The target was the proto-oncogene tyrosine-protein kinase ROS from Rhizoctonia solani, possibly a single domain of it.

Target sequence: MDQSIRWAAPELLEGREAPTDKGDIYSLGMTILEVLTGSQPYAGIDALTALENIISGKLPERPEKYLPSGSKPADLLWSLLNDCWAYDPQQRPAAAKVQDKLGSLVAKFTQEFSAGV

Starting nanobody (VHH), numbered sequentially along the chain: EVQLVESGGGLVQPGGSLRLSCAASGFTIDGSNMAWFRQAPGKEREGVSGIYPRVRLTYYADSVKGRFTISSDNAKNTVYLQMNSLRPEDTAVYYCARARPGRPSGFNPEAYDYWGKGTLVTVSS

Predicted complex (target, then binder):
Amino acid sequence: MDQSIRWAAPELLEGREAPTDKGDIYSLGMTILEVLTGSQPYAGIDALTALENIISGKLPERPEKYLPSGSKPADLLWSLLNDCWAYDPQQRPAAAKVQDKLGSLVAKFTQEFSAGV
Amino acid sequence: EVQLVESGGGLVQPGGSLRLSCAASGFTIDGSNMAWFRQAPGKEREGVSGIYPRVRLTYYADSVKGRFTISSDNAKNTVYLQMNSLRPEDTAVYYCARARPGRPSGFNPEAYDYWGKGTLVTVSS
């Protein structure tokens, strides 16, 4: 079980805390980012720098091409991702809450797309 | 109590090789960034190589890339530095260090909270 560095929560990379579902929420956020952008988290950044960013709490840059600032659905999704990446695992949302928010946001993006874009 | 004990230093001719060991106790190296630093007489301590043993990620100072290899044996709780093609400018006291958790460490000595006493490497004919 060799989880890739770029998707792993800081407490798991440093072994500071026992694994919990909160580490999985962090990784889910990174997977969503990967799906949105088609690129791994911290694209264009070397492995050491990516690791040190995660350990120190420096988050990925907002991918404005895919999540433009000022778009309500994009702002909400970016906010959800930042919640998934809370440095303190206890501040991360439960899986059910993430799922509900994603479902609502996907519906909003689908409506926007269908409306003539 | 956290302790880091370096060994393996000595006198070697240019072009020679040495392997340094850093035996850790009081914590498991698996969850830490571990690094080797060195300090030559009259110079400031500088980073040599580091490793994150859990994820097997290693990094090196430019001056040692291709000549030095850092590794770990998690079962022995030990970090190694294999030094090949040694040069007189590699002469220094070599220190093993453990990084503070939750901070970018790289080769900033202030990012490290525990240090061994060092082992002397002399490269001379």

All structures and binding effects were computed rather than measured, and the predictions may be mistaken.

Trial 1 introduced Y52F in CDR2 of the starting design, which served as the first reference. Binder Y52 lay against target L48, L51 and I55 and hydrogen-bonded to target E52. The predicted effect was negative, and the variant could not be placed reliably on the target. Phenylalanine lacks only the hydroxyl of tyrosine, so that group probably helped to position the ring.

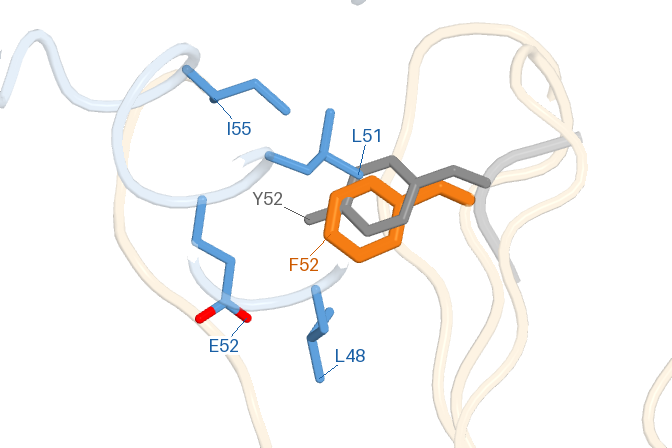
Y52F is shown with the old side chain in gray, the new one in orange, and target L48, L51, E52 and I55 in blue. Dashes in these pictures mark polar contacts in a single prediction; the text goes by what most predictions agree on, which may be fewer bonds.

Trial 2 tested Y52E+R54F, replacing the same tyrosine and a CDR2 arginine that contacted target L13. The predicted effect was strongly negative. No dependable model of the complex emerged. A glutamate would plausibly be ill suited to a site among the target's leucines and beside its acidic E52, but the two mutations were not separated.

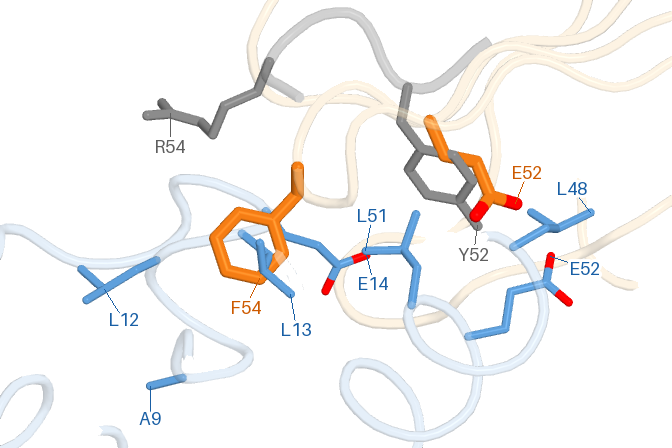
Y52E+R54F is overlaid on the reference pose, near target L12, L13, L48, L51 and E52.

In trial 3, P104G removed a CDR3 proline that rested on target E52 and S56. The predicted effect was neutral, and the reference was retained. Glycine only grazed target E52 and I55, while binder R54 gained a hydrogen bond to the backbone of target L12 and contact with G15. These gains may have offset the lost packing.

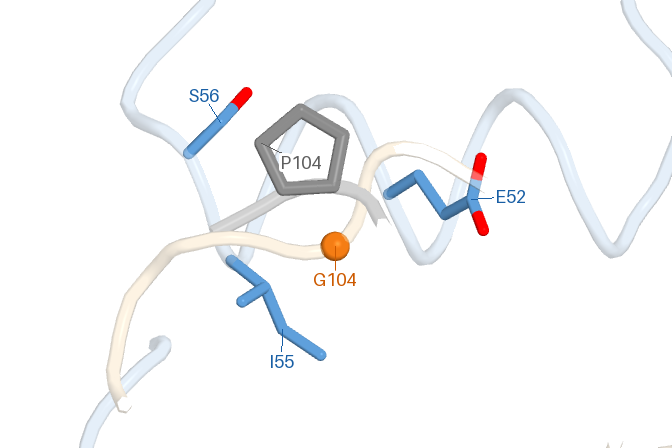
P104G is shown with target E52, I55 and S56.

Trial 4 made G106R in CDR3, where the glycine backbone hydrogen-bonded to target E52. The mutation had a positive predicted effect, and the variant became the reference. Arginine formed a salt bridge with target E52, hydrogen-bonded to T49 and lay along L48 and E52. Its long, positively charged side chain appeared to suit an acidic residue next to a nonpolar patch, enough to outweigh the loss of the hydrogen bond from binder Y52 to target E52.

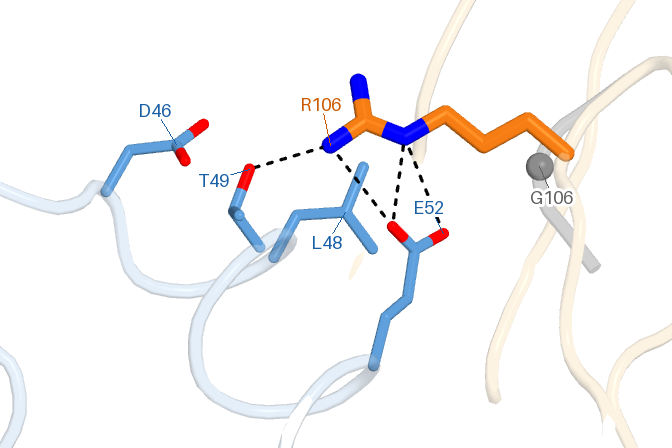
G106R is shown with target D46, L48, T49 and E52.

Trial 5 replaced two CDR3 prolines through P101M+P109L. Binder P101 had only brushed target E14, and P109 had no persistent target contact. The predicted effect was positive, and both mutations joined G106R in the reference. M101 packed against target E14, whereas L109 still made no lasting contact. Binder Y52 regained its hydrogen bond to target E52, and binder V55 reached target L51. The longer reach of methionine may have helped, as may the release of proline constraints on the loop, but neither mutation was tested alone.

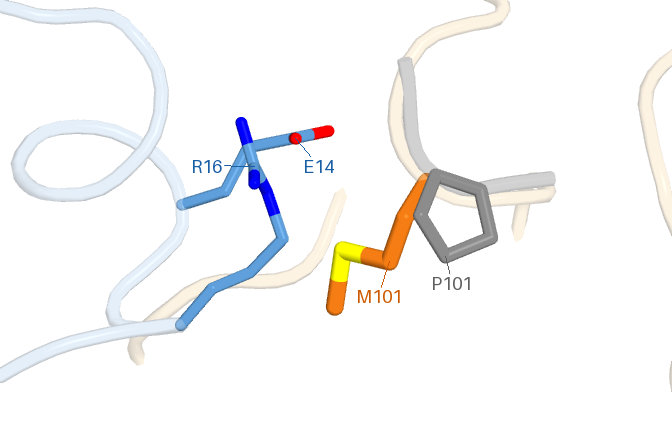
P101M is shown with target E14 and R16.

Trial 6, M101P+R106S, changed the methionine lying on target E14 and the arginine engaging target L48, T49 and E52. Together they gave a negative predicted effect. Serine hydrogen-bonded to target E52 through both backbone and side chain, and binder S105 added a backbone bond to it, but proline scarcely reached target E14. Binder V55 and L57 also lost target L51, and binder P104 lost target I55. The new hydrogen bonds apparently did not make up for the missing salt bridge and packing.

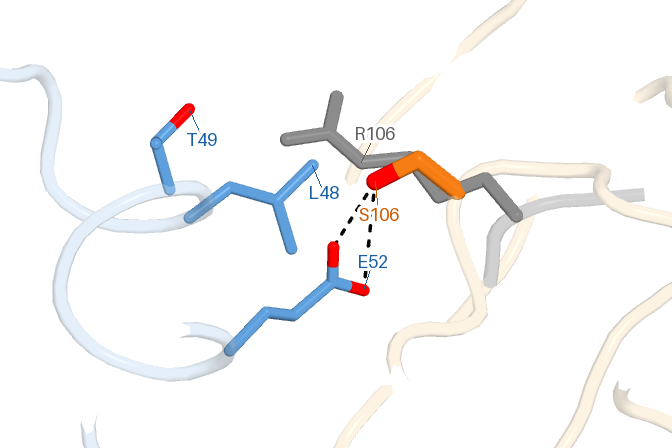
R106S is shown with target L48, T49 and E52.

Trial 7 applied L57Q+Y59N to CDR2. Binder L57 sat against target I5, A47, L48 and L51, and binder Y59 against target L48. The predicted effect was strongly negative. Glutamine kept the leucine's contacts except target I5, asparagine still met target L48, and binder P104 lost target I55. Since most contacts survived, the likely cost was chemical, with polar amides now covering a hydrophobic surface.

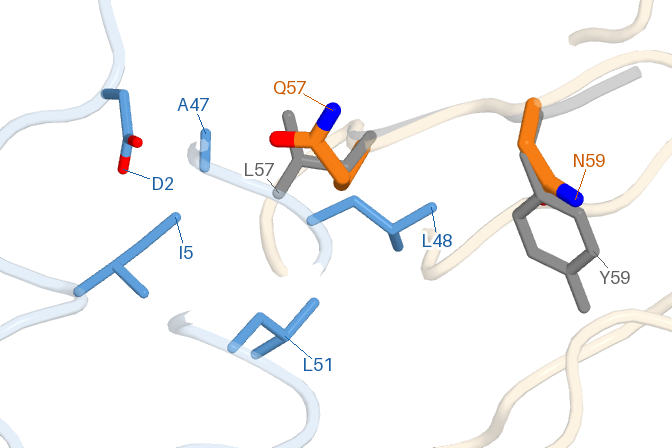
L57Q+Y59N is shown with target I5, A47, L48 and L51.

In trial 8, Y59F+G102K altered the tyrosine on target L48 and a CDR3 glycine whose backbone hydrogen-bonded to target E14. For this pair the predicted effect was negative. Phenylalanine preserved the contact with target L48. Lysine leaned on target E14 without the backbone bond and brought its positive charge close to target R16. Binder R54 and M101 gained packing, while Y52 and P104 lost some. Charge repulsion and the missing bond offered a plausible explanation, although a cost from Y59F could not be excluded.

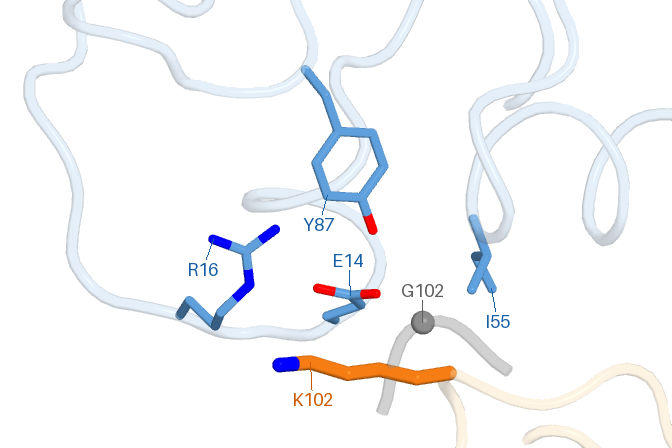
G102K is shown with target E14, R16, I55 and Y87.

Trial 9 combined P53T+P104G. Binder P53 in CDR2 had no stable target contact, and P104 lay against target E52, I55 and S56. The predicted effect was positive, so both mutations were carried into the reference. T53 likewise made no consistent contact, G104 only skimmed the proline's former partners, and binder M101 gained packing on target R16. The contacts did not clearly explain the improvement. P104G had been neutral in the starting design, so the gain could have come from P53T, from the pairing, or from glycine acting differently in the altered CDR3.

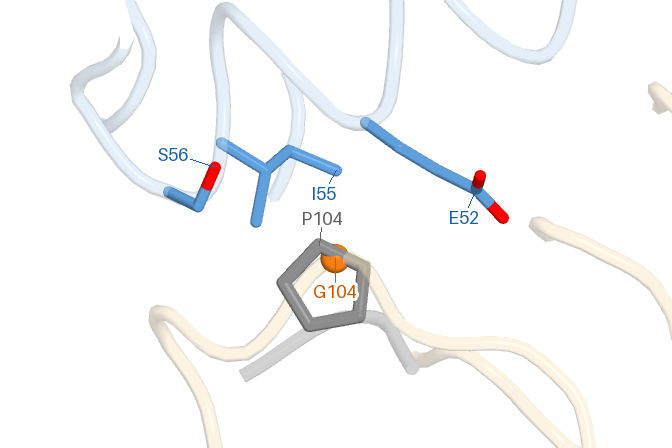
P104G is shown beside target E52, I55 and S56.

Trial 10 tested Y52H+R54H. Binder Y52 contacted target L48, L51, E52 and I55, with a hydrogen bond to E52, while binder R54 touched target L13 and bonded to the L12 backbone. A strongly negative predicted effect followed. H54 kept the arginine's interactions and added target E14 and G15, but H52 retained only target L51. Binder V55 traded target L51 for L13, and binder L57 lost target I5. The smaller, more polar ring at position 52 was a likely cause, though the loss of arginine may also have mattered.

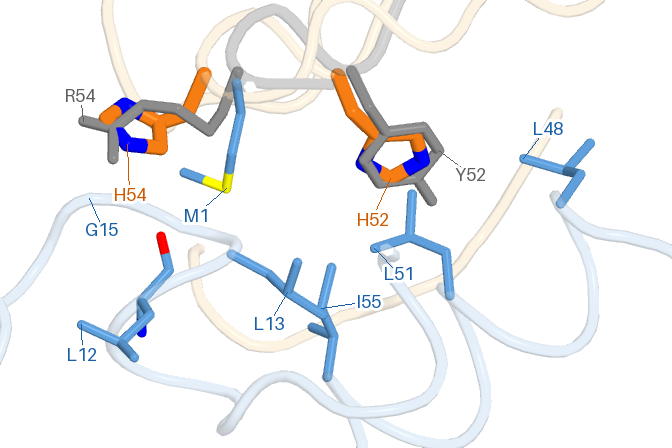
Y52H+R54H is shown with target L12, L13, G15, L48, L51 and I55.

Trial 11, M101P+R106G, restored two starting residues in place of the methionine on target E14 and R16 and the arginine on target L48, T49 and E52. The predicted effect was strongly negative. Proline made only glancing contact with target E14 and R16, and glycine offered just a backbone hydrogen bond to target E52. Binder V55 lost target L51, and binder L57 lost target I5. This agreed with the benefit of R106 in trial 4, but left the contribution of M101 unresolved.

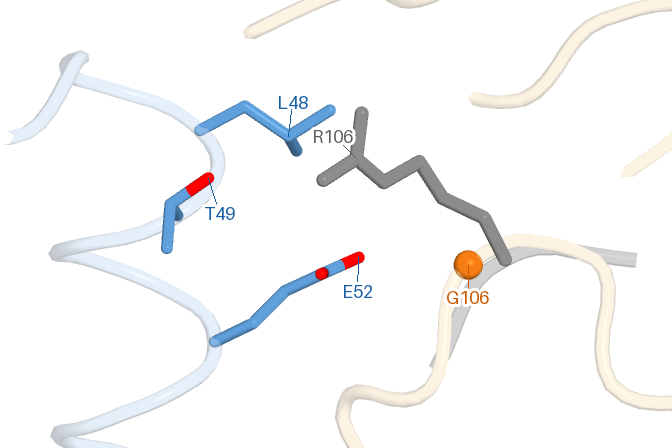
R106G is shown with target L48, T49 and E52.

In trial 12, L57F+S105N replaced the leucine on target I5, A47, L48 and L51 and a CDR3 serine that hardly touched target E52. The combination was negative in its predicted effect. Phenylalanine kept the leucine's partners and added target M1, while asparagine remained marginal. New hydrogen bonds linked binder G31 and R54 to the backbone of target G15, and the binder R106 backbone to target E52. However, binder Y52 lost its hold on target L48 and E52, suggesting that the bulkier ring at position 57 may have displaced it.

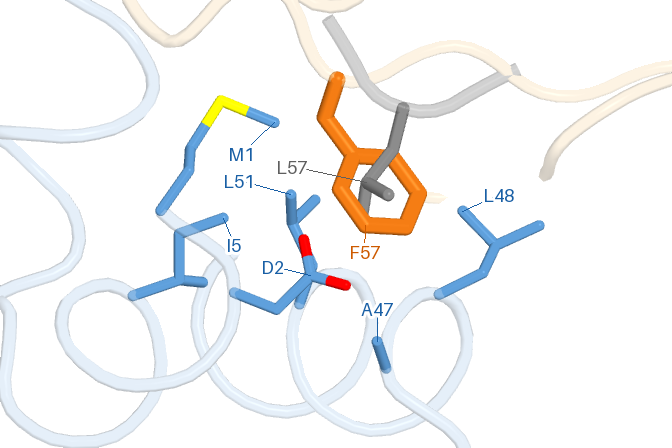
L57F is shown with target M1, I5, A47, L48 and L51.

Trial 13 removed two arginines through R54S+R106I. The first had engaged target L12 and L13, and the second target L48, T49 and E52. The predicted effect was strongly negative, and the placement of the variant was too uncertain to assign contacts. Serine lacks the reach of arginine and isoleucine cannot form a salt bridge, so either mutation could have contributed.

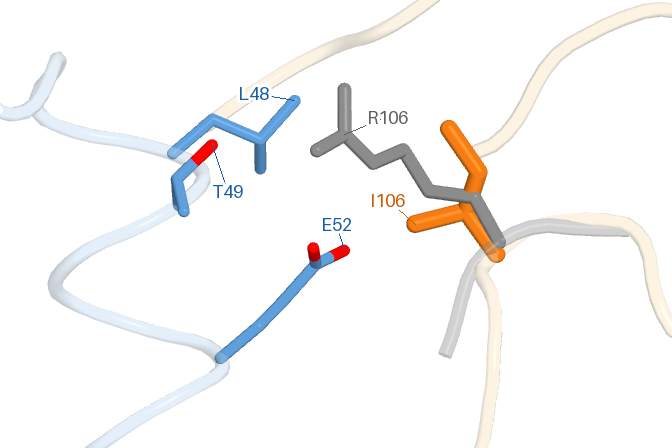
R106I is overlaid on the reference pose, near target L48, T49 and E52.

Trial 14 made R54V alone, at the arginine that lay on target L13 and hydrogen-bonded to the L12 backbone. Its predicted effect was strongly negative. Valine packed against target L13 and E14, but the hydrogen bond disappeared and binder L57 lost target A47. Nonpolar contact alone therefore seemed insufficient here, probably because the target backbone called for a hydrogen-bond donor able to reach it.

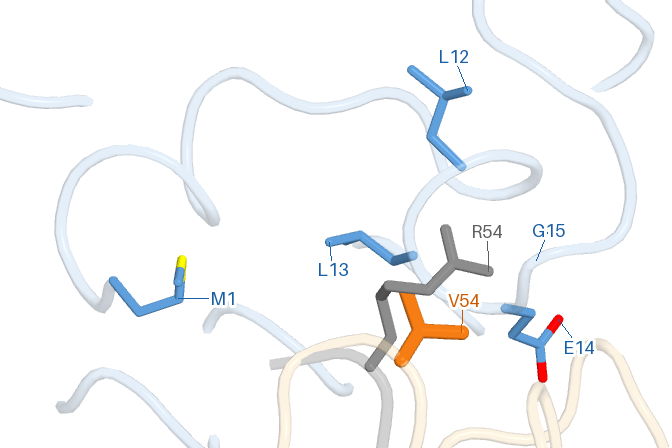
R54V is shown with target L12, L13, E14 and G15.

Trial 15, R54Y+L57G, changed the same arginine and the leucine covering target I5, A47, L48 and L51. The pair had a strongly negative predicted effect. Tyrosine kept contact with target L13 but made no bond to L12. Glycine only grazed target M1, which binder V55 now also contacted. Uncovering the hydrophobic patch and losing the hydrogen bond were both plausible causes.

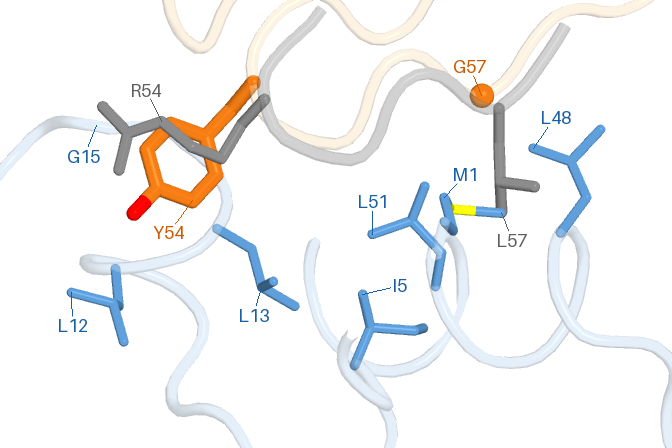
R54Y+L57G is shown with target M1, I5, L12, L13, L48 and L51.

In trial 16, Y59I replaced the CDR2 tyrosine resting on target L48. The predicted effect was strongly negative. Isoleucine still met target L48, but contacts were lost between binder V55 and target L51, binder L57 and target I5, and binder M101 and target R16. Hydrophobicity alone was apparently not enough, and the flat tyrosine ring may have helped to seat the wider interface.

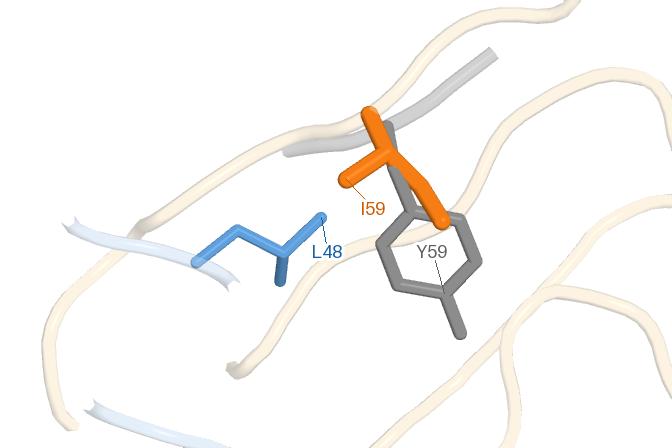
Y59I is shown with target L48.

The best design overall came from trial 9 and carried P53T+P101M+P104G+G106R+P109L. Relative to the start, the predicted effect was strongly positive, and the interface was modelled with confidence.

Final sequence: EVQLVESGGGLVQPGGSLRLSCAASGFTIDGSNMAWFRQAPGKEREGVSGIYTRVRLTYYADSVKGRFTISSDNAKNTVYLQMNSLRPEDTAVYYCARARMGRGSRFNLEAYDYWGKGTLVTVSS

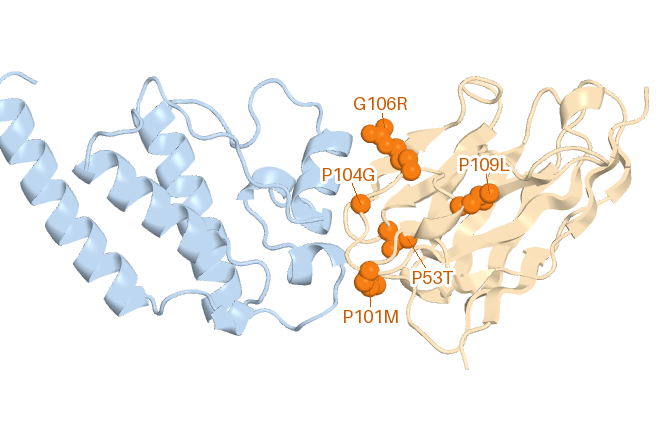
The whole final complex is shown with the target in pale blue, the binder in pale orange, and side chains that differ from the start as orange spheres.

The predictions favored a binder that covered the target's hydrophobic helical surface (I5, A47, L48, L51 and I55) with CDR2. That meant tyrosine at binder position 52 for packing and a hydrogen bond to target E52, aliphatic side chains at V55 and L57, and an aromatic ring at Y59, although V55 was never varied. Around this surface they favored two binder arginines: R54 against target L13 and the L12 backbone, and R106 paired with target E52 and T49. Binder M101 and G102 met target E14 through packing and a backbone hydrogen bond, respectively. M101, T53, G104 and L109 all replaced prolines, but were favorable only in paired mutations, so their individual value remained uncertain.

The predictions disfavored removing the hydroxyl of binder Y52 or placing branched aliphatic residues at positions 54 and 59. On the less direct evidence of paired mutations, they also disfavored glutamate or histidine at 52, polar amides at 57 and 59, glycine or phenylalanine at 57, a positive charge at 102 near target R16, and giving up R106.